User: A glutamate on a strand of my target meets side chains from every CDR of a nanobody. The target is a heavy-metal-associated domain-containing protein from Bacteroidota, possibly a single domain of it.

Target sequence: MSLLSDNIIPGNRGKYFETNATSRNDIAKIKEAVLKVPGIKDVIMNEDKFPREFKIHTSSMVAVKDIEDAVLKIGFHAISKSLFEL

Starting nanobody: EVQLLESGGGEVQPGGSLRLSCAASGFTISYYNMHWYRQAPGKQREWVSTIWYIGLLLYAESVKGRFTISRDNAKNTLYLQMSSLRAEDTAVYYCARSSSDKEGGRVWGQGTLVTVKP

The two are predicted to dock like this:
Amino acid sequence: MSLLSDNIIPGNRGKYFETNATSRNDIAKIKEAVLKVPGIKDVIMNEDKFPREFKIHTSSMVAVKDIEDAVLKIGFHAISKSLFEL
Amino acid sequence: EVQLLESGGGEVQPGGSLRLSCAASGFTISYYNMHWYRQAPGKQREWVSTIWYIGLLLYAESVKGRFTISRDNAKNTLYLQMSSLRAEDTAVYYCARSSSDKEGGRVWGQGTLVTVKP
């Protein structure tokens, strides 16, 4: 079972997520919420494509669950683009 | 080698139904976010629907209530059930897999043509 090992992003890494949010206002809310997660130094939203994507950059270790929960608290979902990240 | 092969396209009357299939090889579809896109003549490729690897479904507004995305993990196959078809649904339909190594990146199939004739 790889769920626990796949739930942690090391510091100084980028990782892509998809979201079910669609409007520019909603993706801006996602950016604000994710930037508040400890260990996130930057969030870059893809404003031109569907489904919407964003990339995070970490400064320290971040649990994927903390990113997912931050997005859920504002009424949306986020998920990494696959179960595996190489 | 990662491959996606769409099938099930054809001609259909307005109000009709079609089921598209996308056979995947070289990877396990249940581990990836999977998508349908379409491209009408002279237009940009347009997102239609997505199934996330956790099973959550997303739809473009233009197809909500008419199209259903699904998968059969045992057959490693993605589906798009299309109903209440309209002339504006005429397009080449593409199956796609998210690529984790590029922003907006996709692995694409070759497409299957759906024509809704008056």
């Amino acid at each position: 079972m790889s769920l626990l090992s796949d739930n942690i992003i090391p510091g100084n890494r980028g990782k892509y997520f998809e979201t079910n949010a669609t409007s520019r206002n909603d993706i801006a809310k996602i950016k604000e919420a994710v930037l508040k997660v400890p260990g996130i130094k930057d969030v870059i939203m893809n404003e031109d494509k569907f489904p919407r994507e964003f990339k995070i950059h970490t400064s320290s270790m971040v649990a994927v669950k903390d990113i997912e929960d931050a997005v859920l608290k504002i009424g949306f979902h986020a998920i990494s683009k696959s179960l595996f990240e190489l | 080698e990662v491959q996606l092969l769409e099938s099930g396209g054809g001609e259909v009357q307005p109000g009709g139904s079609l089921r598209l299939s996308c056979a995947a090889s070289g990877f396990t579809i249940s581990y990836y976010n999977m998508h349908w896109y379409r491209q009408a003549p002279g237009k940009q490729r347009e997102w239609v629907s997505t199934i996330w690897y956790i099973g959550l479904l997303l739809y473009a507004e233009s197809v909500k209530g008419r199209f259903t995305i699904s998968r059969d993990n045992a057959k490693n196959t993605l589906y798009l059930q299309m109903s209440s078809l309209r002339a504006e649904d005429t397009a080449v339909y593409y199956c796609a897999r998210s690529s984790s190594d590029k922003e907006g990146g996709r692995v694409w199939g070759q497409g299957t043509l759906v024509t809704v004739k008056p």

How do they fit together?

Reply: Every structure and binding effect here is computed rather than measured. Numbering runs sequentially along each chain, without an antibody scheme. That glutamate, E18, hydrogen-bonds with binder N33, W52 and S98 and forms a salt bridge with R106. CDR1 and CDR2 lie along the target loop from H77 to F84, while the framework covers target F50 and P51.

User: What does N33L/Y53R/S99M/K102D do to the nanobody?

Reply: Binder N33 hydrogen-bonds with target E18, S80 and K81, Y53 lines target I79 to L83, and the S99 and K102 backbones bond to target K81. The set is predicted to be strongly deleterious. No reliable pose emerges, though losing the asparagine's polar side chain may contribute.

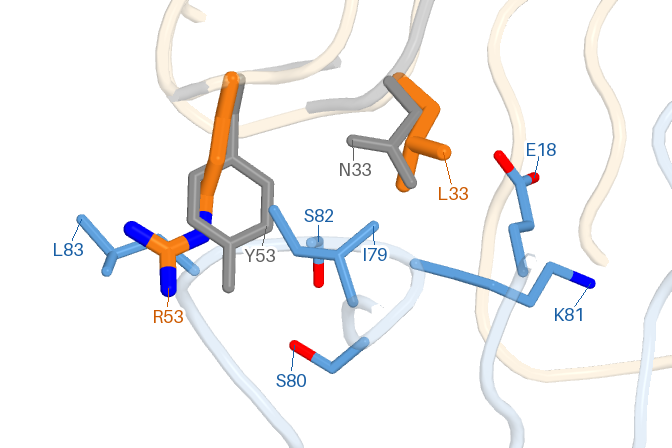
Y53R and N33L are overlaid on the earlier pose, with old side chains gray, new ones orange, and target E18 and I79 to L83 blue. Here and below, any dashes link polar atoms that lie close in one sampled model; the text goes by what most predictions agree on, which may be fewer bonds.

User: And Y53I alone?

Reply: Besides lining that loop, the tyrosine hydrogen-bonds to target S80. Replacing it is predicted to be deleterious. Isoleucine touches only target S82 and L83, so lost coverage and the missing bond probably matter here.

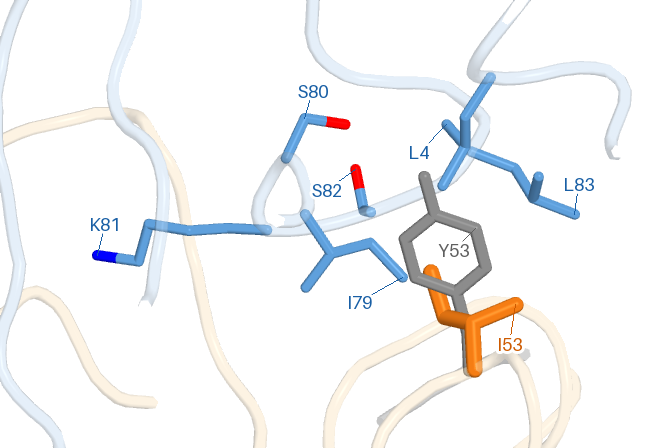
Y53I is shown with target L4 and I79 to L83.

User: What about Y31V?

Reply: Binder Y31 pairs backbones with target L83 and rests against L83 and F84. The mutation is predicted to be neutral. Valine keeps these contacts, suggesting the ring is dispensable. The starting design remains the incumbent, the best so far, on which each trial builds.

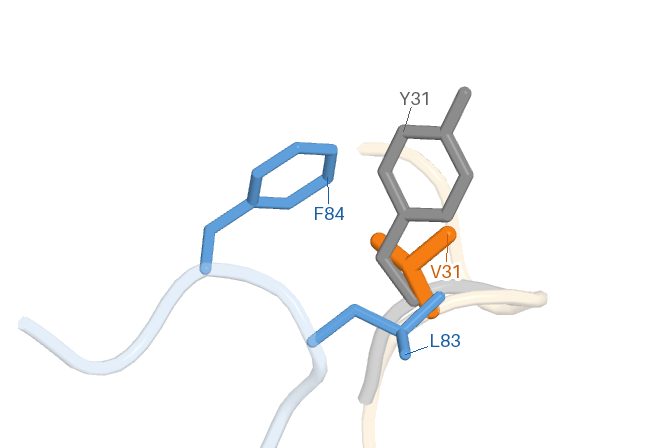
Y31V appears beside target L83 and F84.

User: How does H35Y fare?

Reply: The histidine touches target P51. Tyrosine is predicted to be beneficial and enters the incumbent. It keeps P51 and reaches target E18 with a hydrogen bond, which plausibly outweighs the bonds lost from binder N33 and Y37 to the target backbone.

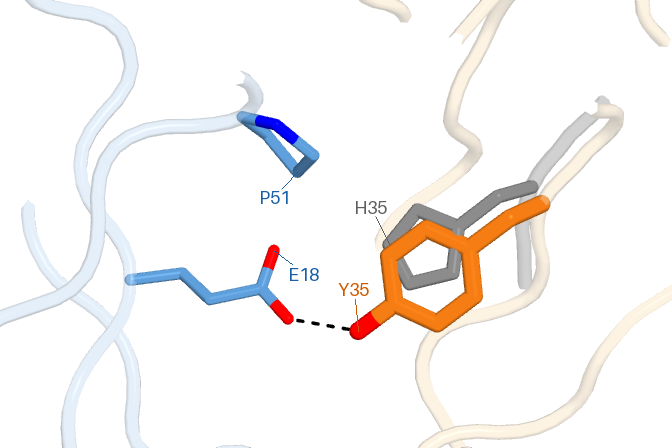
H35Y is drawn with target E18 and P51.

User: What happens with Y31M/W52L/S99Y?

Reply: Binder W52 bonds to target E18 and spreads over T19, N20 and H77 to I79; Y31 meets target L83 and F84, and S99 target K81. This trial is predicted to be strongly deleterious. It yields no dependable pose. Leucine may cover the tryptophan's patch poorly, but no mutation is isolated.

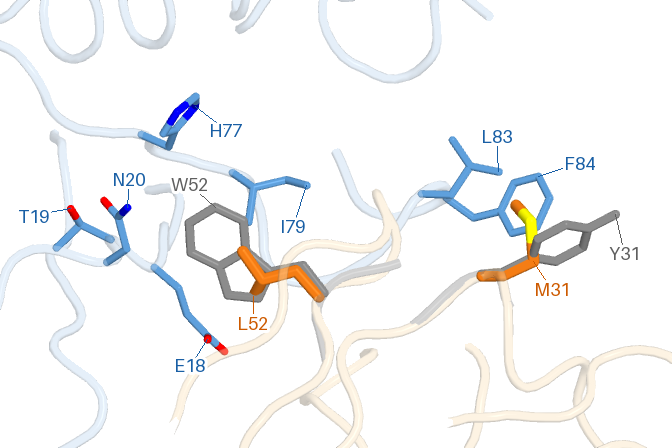
W52L and Y31M are overlaid on the earlier pose near target E18, N20, I79 and L83.

User: And Y35H/Y53I/S100P?

Reply: Binder Y35 bonds to target E18, Y53 to target S80, and S100 to target E85. The combination is predicted to be beneficial and becomes the incumbent. Histidine touches target P51, isoleucine I79 and S82, and proline E85, while the bonds lost with H35Y return. Only S100P separates this design from the earlier Y53I variant, so proline earns credit in that background, perhaps by stiffening CDR3.

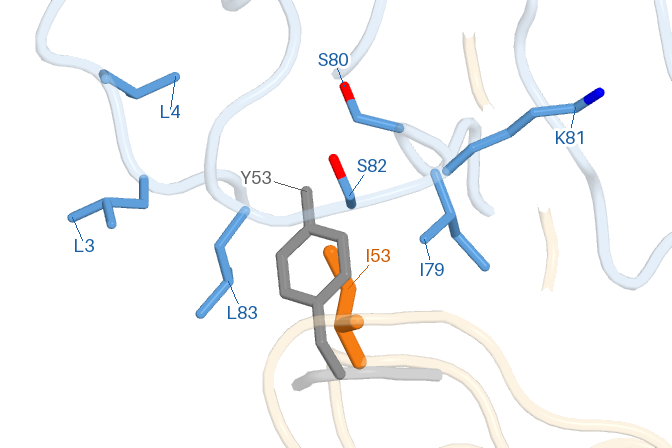
Y53I is shown among target L3, L4 and I79 to L83.

User: What about I53T/I54L/E103L?

Reply: The isoleucines cover target H77, I79 and S82 between them, and binder E103 bonds to target Y16 and N46. Together the mutations are predicted to be deleterious. Binder T53 shifts to target L83, L54 meets target S2 and I79, and L103 trades its hydrogen bonds for wider packing. Binder R106 also loses its bridge to target E18, so the new packing may not repay the polar losses.

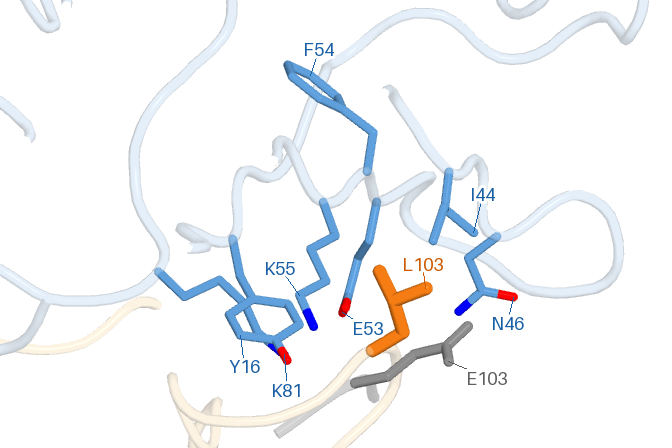
E103L appears with target Y16, I44, N46 and E53 to K55.

User: How about N33E/L58H/S98Q/G105W?

Reply: Binder N33 and S98 bond to target E18, L58 touches target N20, and G105 grazes target K81. The result is predicted to be strongly deleterious. With no trustworthy pose, repulsion between the new glutamate and target E18 is only one possible cause.

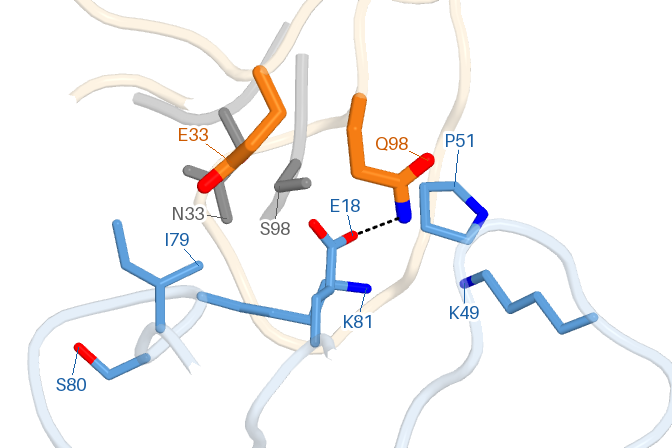
N33E and S98Q are drawn near target E18, S80 and K81.

User: What does Y31N/W52F/P100D do?

Reply: The tyrosine meets target L83 and F84, the tryptophan bonds to E18, and the proline touches E85. This trial is predicted to be neutral, so the incumbent stays. Asparagine preserves the tyrosine's contacts, phenylalanine keeps most packing without the bond, and aspartate bonds to target S82. Gains and losses may cancel.

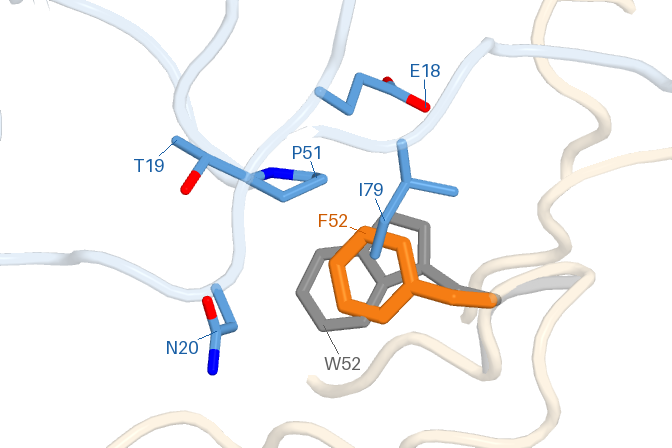
W52F is shown with target E18 to N20, P51 and I79.

User: And N33R/L56F/G104A?

Reply: Binder N33 links target E18, S80 and K81, L56 lies against target N20 and H77, and the G104 backbone bonds to target E53. These mutations are predicted to be strongly deleterious. No convincing pose results; each adds bulk, so crowding is plausible.

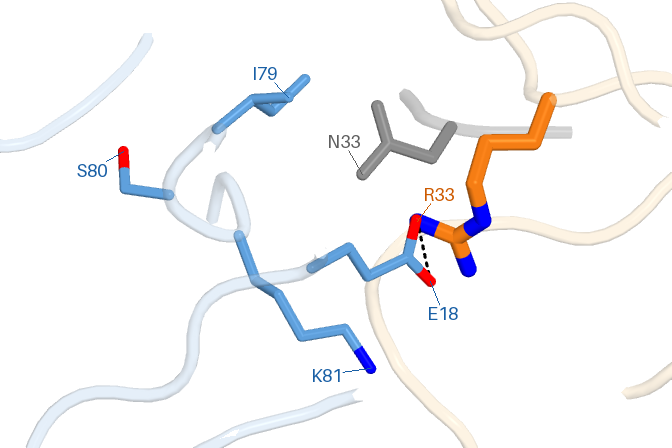
N33R appears beside target E18 and I79 to K81.

User: What about T50V/I53M/S98G/G104N?

Reply: The threonine brushes target P51, the isoleucine touches I79 and S82, and the serine and glycine bond to target E18 and E53 respectively. The set is predicted to be strongly deleterious. Valine meets target P51 and methionine L83, but binder positions 98 and 104 disengage, and Y31 lets go of target L83. The lost hydrogen bonds probably contribute.

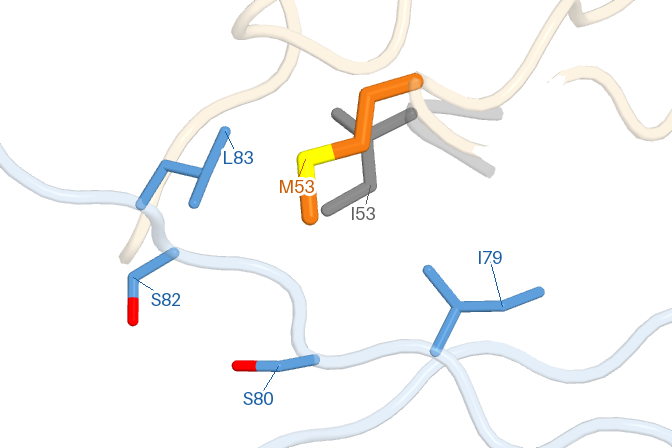
I53M is drawn with target I79, S80, S82 and L83.

User: How does S99D do alone?

Reply: The serine bonds through its backbone to target K81. Aspartate is predicted to be strongly deleterious. That bond survives, so the contacts do not explain the result.

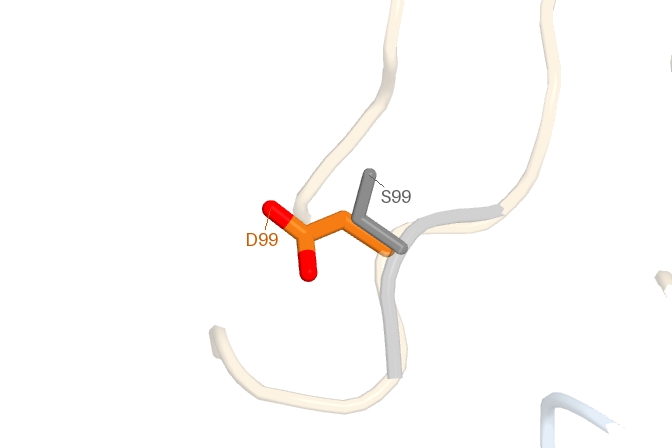
S99D is shown with no target residue near enough to draw.

User: And K102I?

Reply: This lysine's backbone also bonds to target K81. Its replacement is predicted to be strongly deleterious. The bond persists, but CDR2 contacts shift, with binder I53 leaving target I79 and I54 leaving target H77. A branched residue might reshape CDR3 and disturb the overall fit.

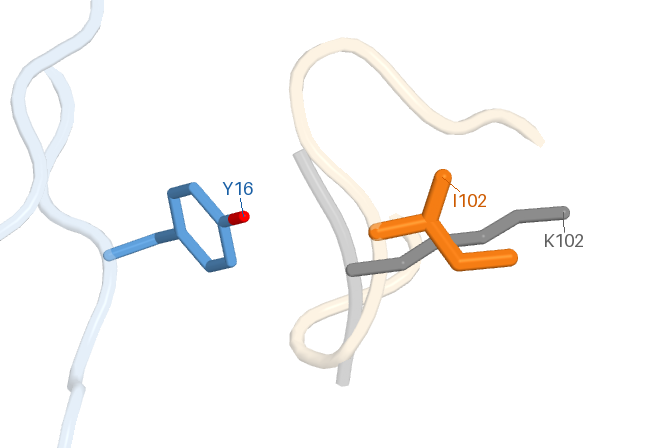
K102I appears near target Y16.

User: What happens with I29V/Y31R/W52F/S99D?

Reply: Binder I29 has no lasting contact, Y31 meets target L83 and F84, W52 bonds to target E18, and S99 to target K81. The combination is predicted to be beneficial and is carried forward as the incumbent. Valine stays off the interface, arginine keeps target L83, aspartate keeps K81, and phenylalanine covers T19, N20, P51 and I79 while releasing E18. These contacts do not explain the gain. Given how S99D fares alone, context seems important.

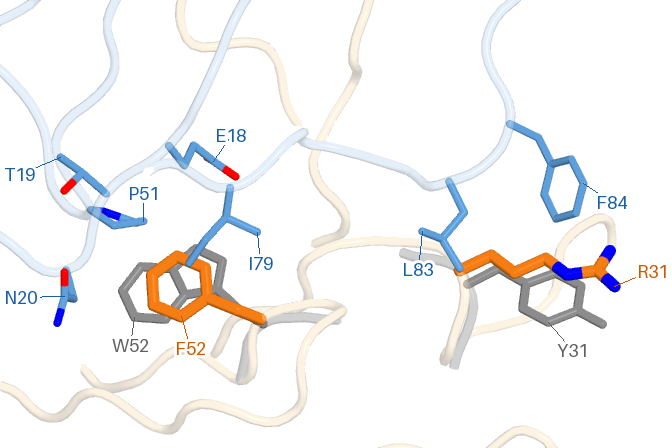
W52F and Y31R are shown with target E18 to N20, P51, I79, L83 and F84.

User: What about R31N?

Reply: The arginine touches target L83 and pairs with its backbone. The swap is predicted to be neutral and is not kept. Asparagine does both too, as expected if the backbone matters most.

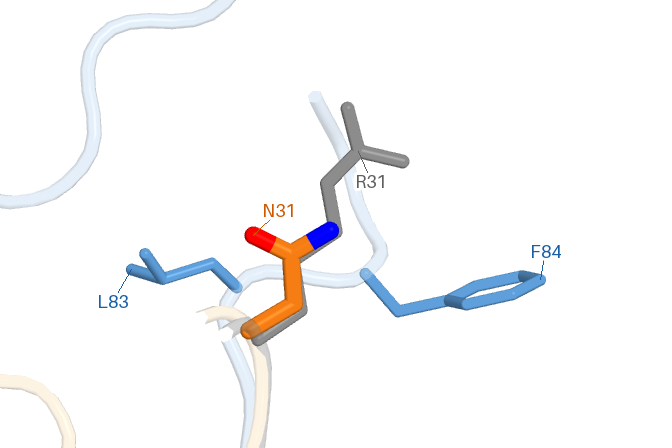
R31N is drawn beside target L83 and F84.

User: And P100W?

Reply: The proline now rests against target S82. Tryptophan is predicted to be deleterious. It contacts target E85 instead, and CDR3 may miss proline's restraint.

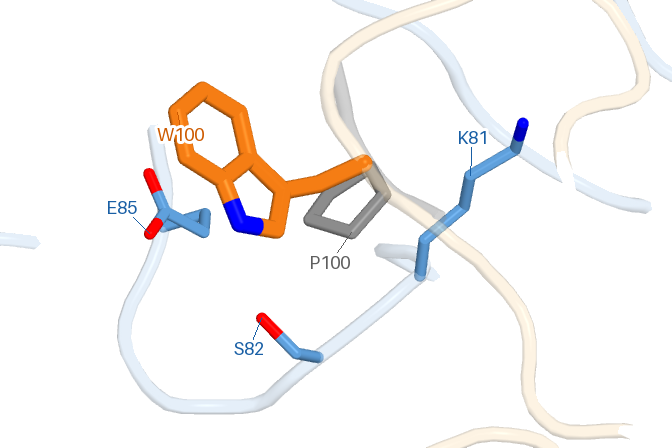
P100W appears with target K81, S82 and E85.

User: How does R31Y/F52W/I53Y fare?

Reply: The arginine holds target L83, the phenylalanine covers T19, N20, P51 and I79, and the isoleucine lines I79, S80, S82 and L83. Restoring the original residues is predicted to be strongly deleterious. Bonds to target E18 and S80 return, yet binder I54 loses target H77 and L56 loses target N20. The larger rings may displace their neighbours in this background.

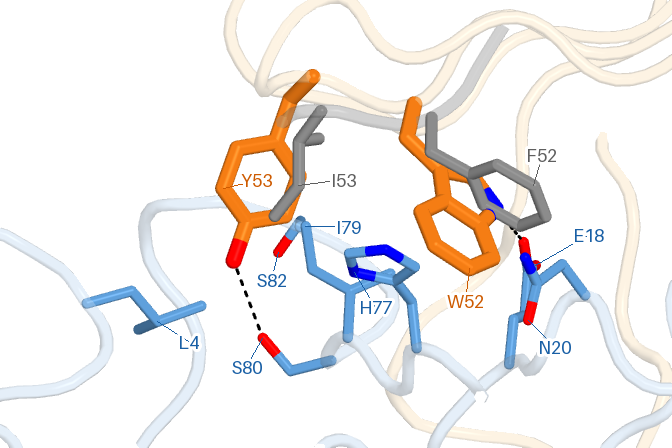
F52W and I53Y are shown near target E18, N20, H77, I79 and S80.

User: What about F52V/L58G/P100R/R106A?

Reply: Binder F52 and L58 share target N20, P100 touches target S82, and R106 bridges to target E18. This trial is predicted to be strongly deleterious. No credible pose remains, possibly because hydrophobic surface and a salt bridge disappear together.

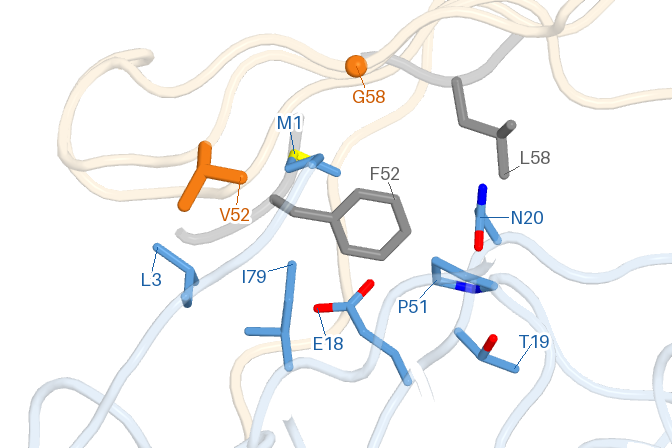
F52V and L58G are drawn with target E18 to N20, P51 and I79.

User: And R31V?

Reply: The arginine's partner is again target L83. Valine is predicted to be neutral, leaving the incumbent in place. It retains the backbone bond and adds contact with target F84, which apparently counts for little.

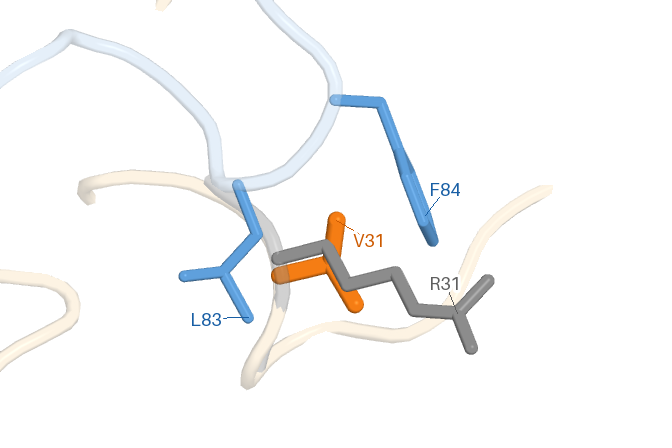
R31V appears next to target L83 and F84.

User: Which design is best overall?

Reply: The incumbent, carrying I29V/Y31R/W52F/Y53I/S99D/S100P. Relative to the start, this set is predicted to be strongly beneficial, with a confidently modelled interface.

Its sequence: EVQLLESGGGEVQPGGSLRLSCAASGFTVSRYNMHWYRQAPGKQREWVSTIFIIGLLLYAESVKGRFTISRDNAKNTLYLQMSSLRAEDTAVYYCARSDPDKEGGRVWGQGTLVTVKP

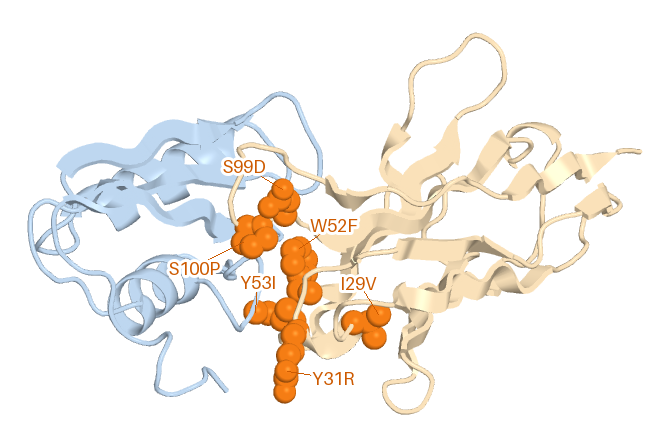
The final complex shows the target in pale blue, the binder in pale orange, and side chains differing from the start as orange spheres.

User: What does this target want from a binder?

Reply: The predictions favor a polar core, with binder N33, S98 and R106 around target E18, and backbone hydrogen bonds from CDR1 and CDR3 to target Y16, E53, K81 and L83. Around it they favor an aromatic ring at binder position 52, aliphatic residues at 53, 54, 56 and 58, and proline at 100, although isoleucine at 53 does poorly by itself. Binder Y37 and W47 cover target F50 and P51 but are untested. Binder position 31 tolerates varied side chains that keep its backbone pairing.

The predictions disfavor K102I, P100W and S99D on its own, along with every combination that replaces binder N33, S98, G104 or R106, though none of those positions is tested singly. They also caution against adding bulk to CDR2 just to gain hydrogen bonds, and favor judging each mutation alongside the others it accompanies.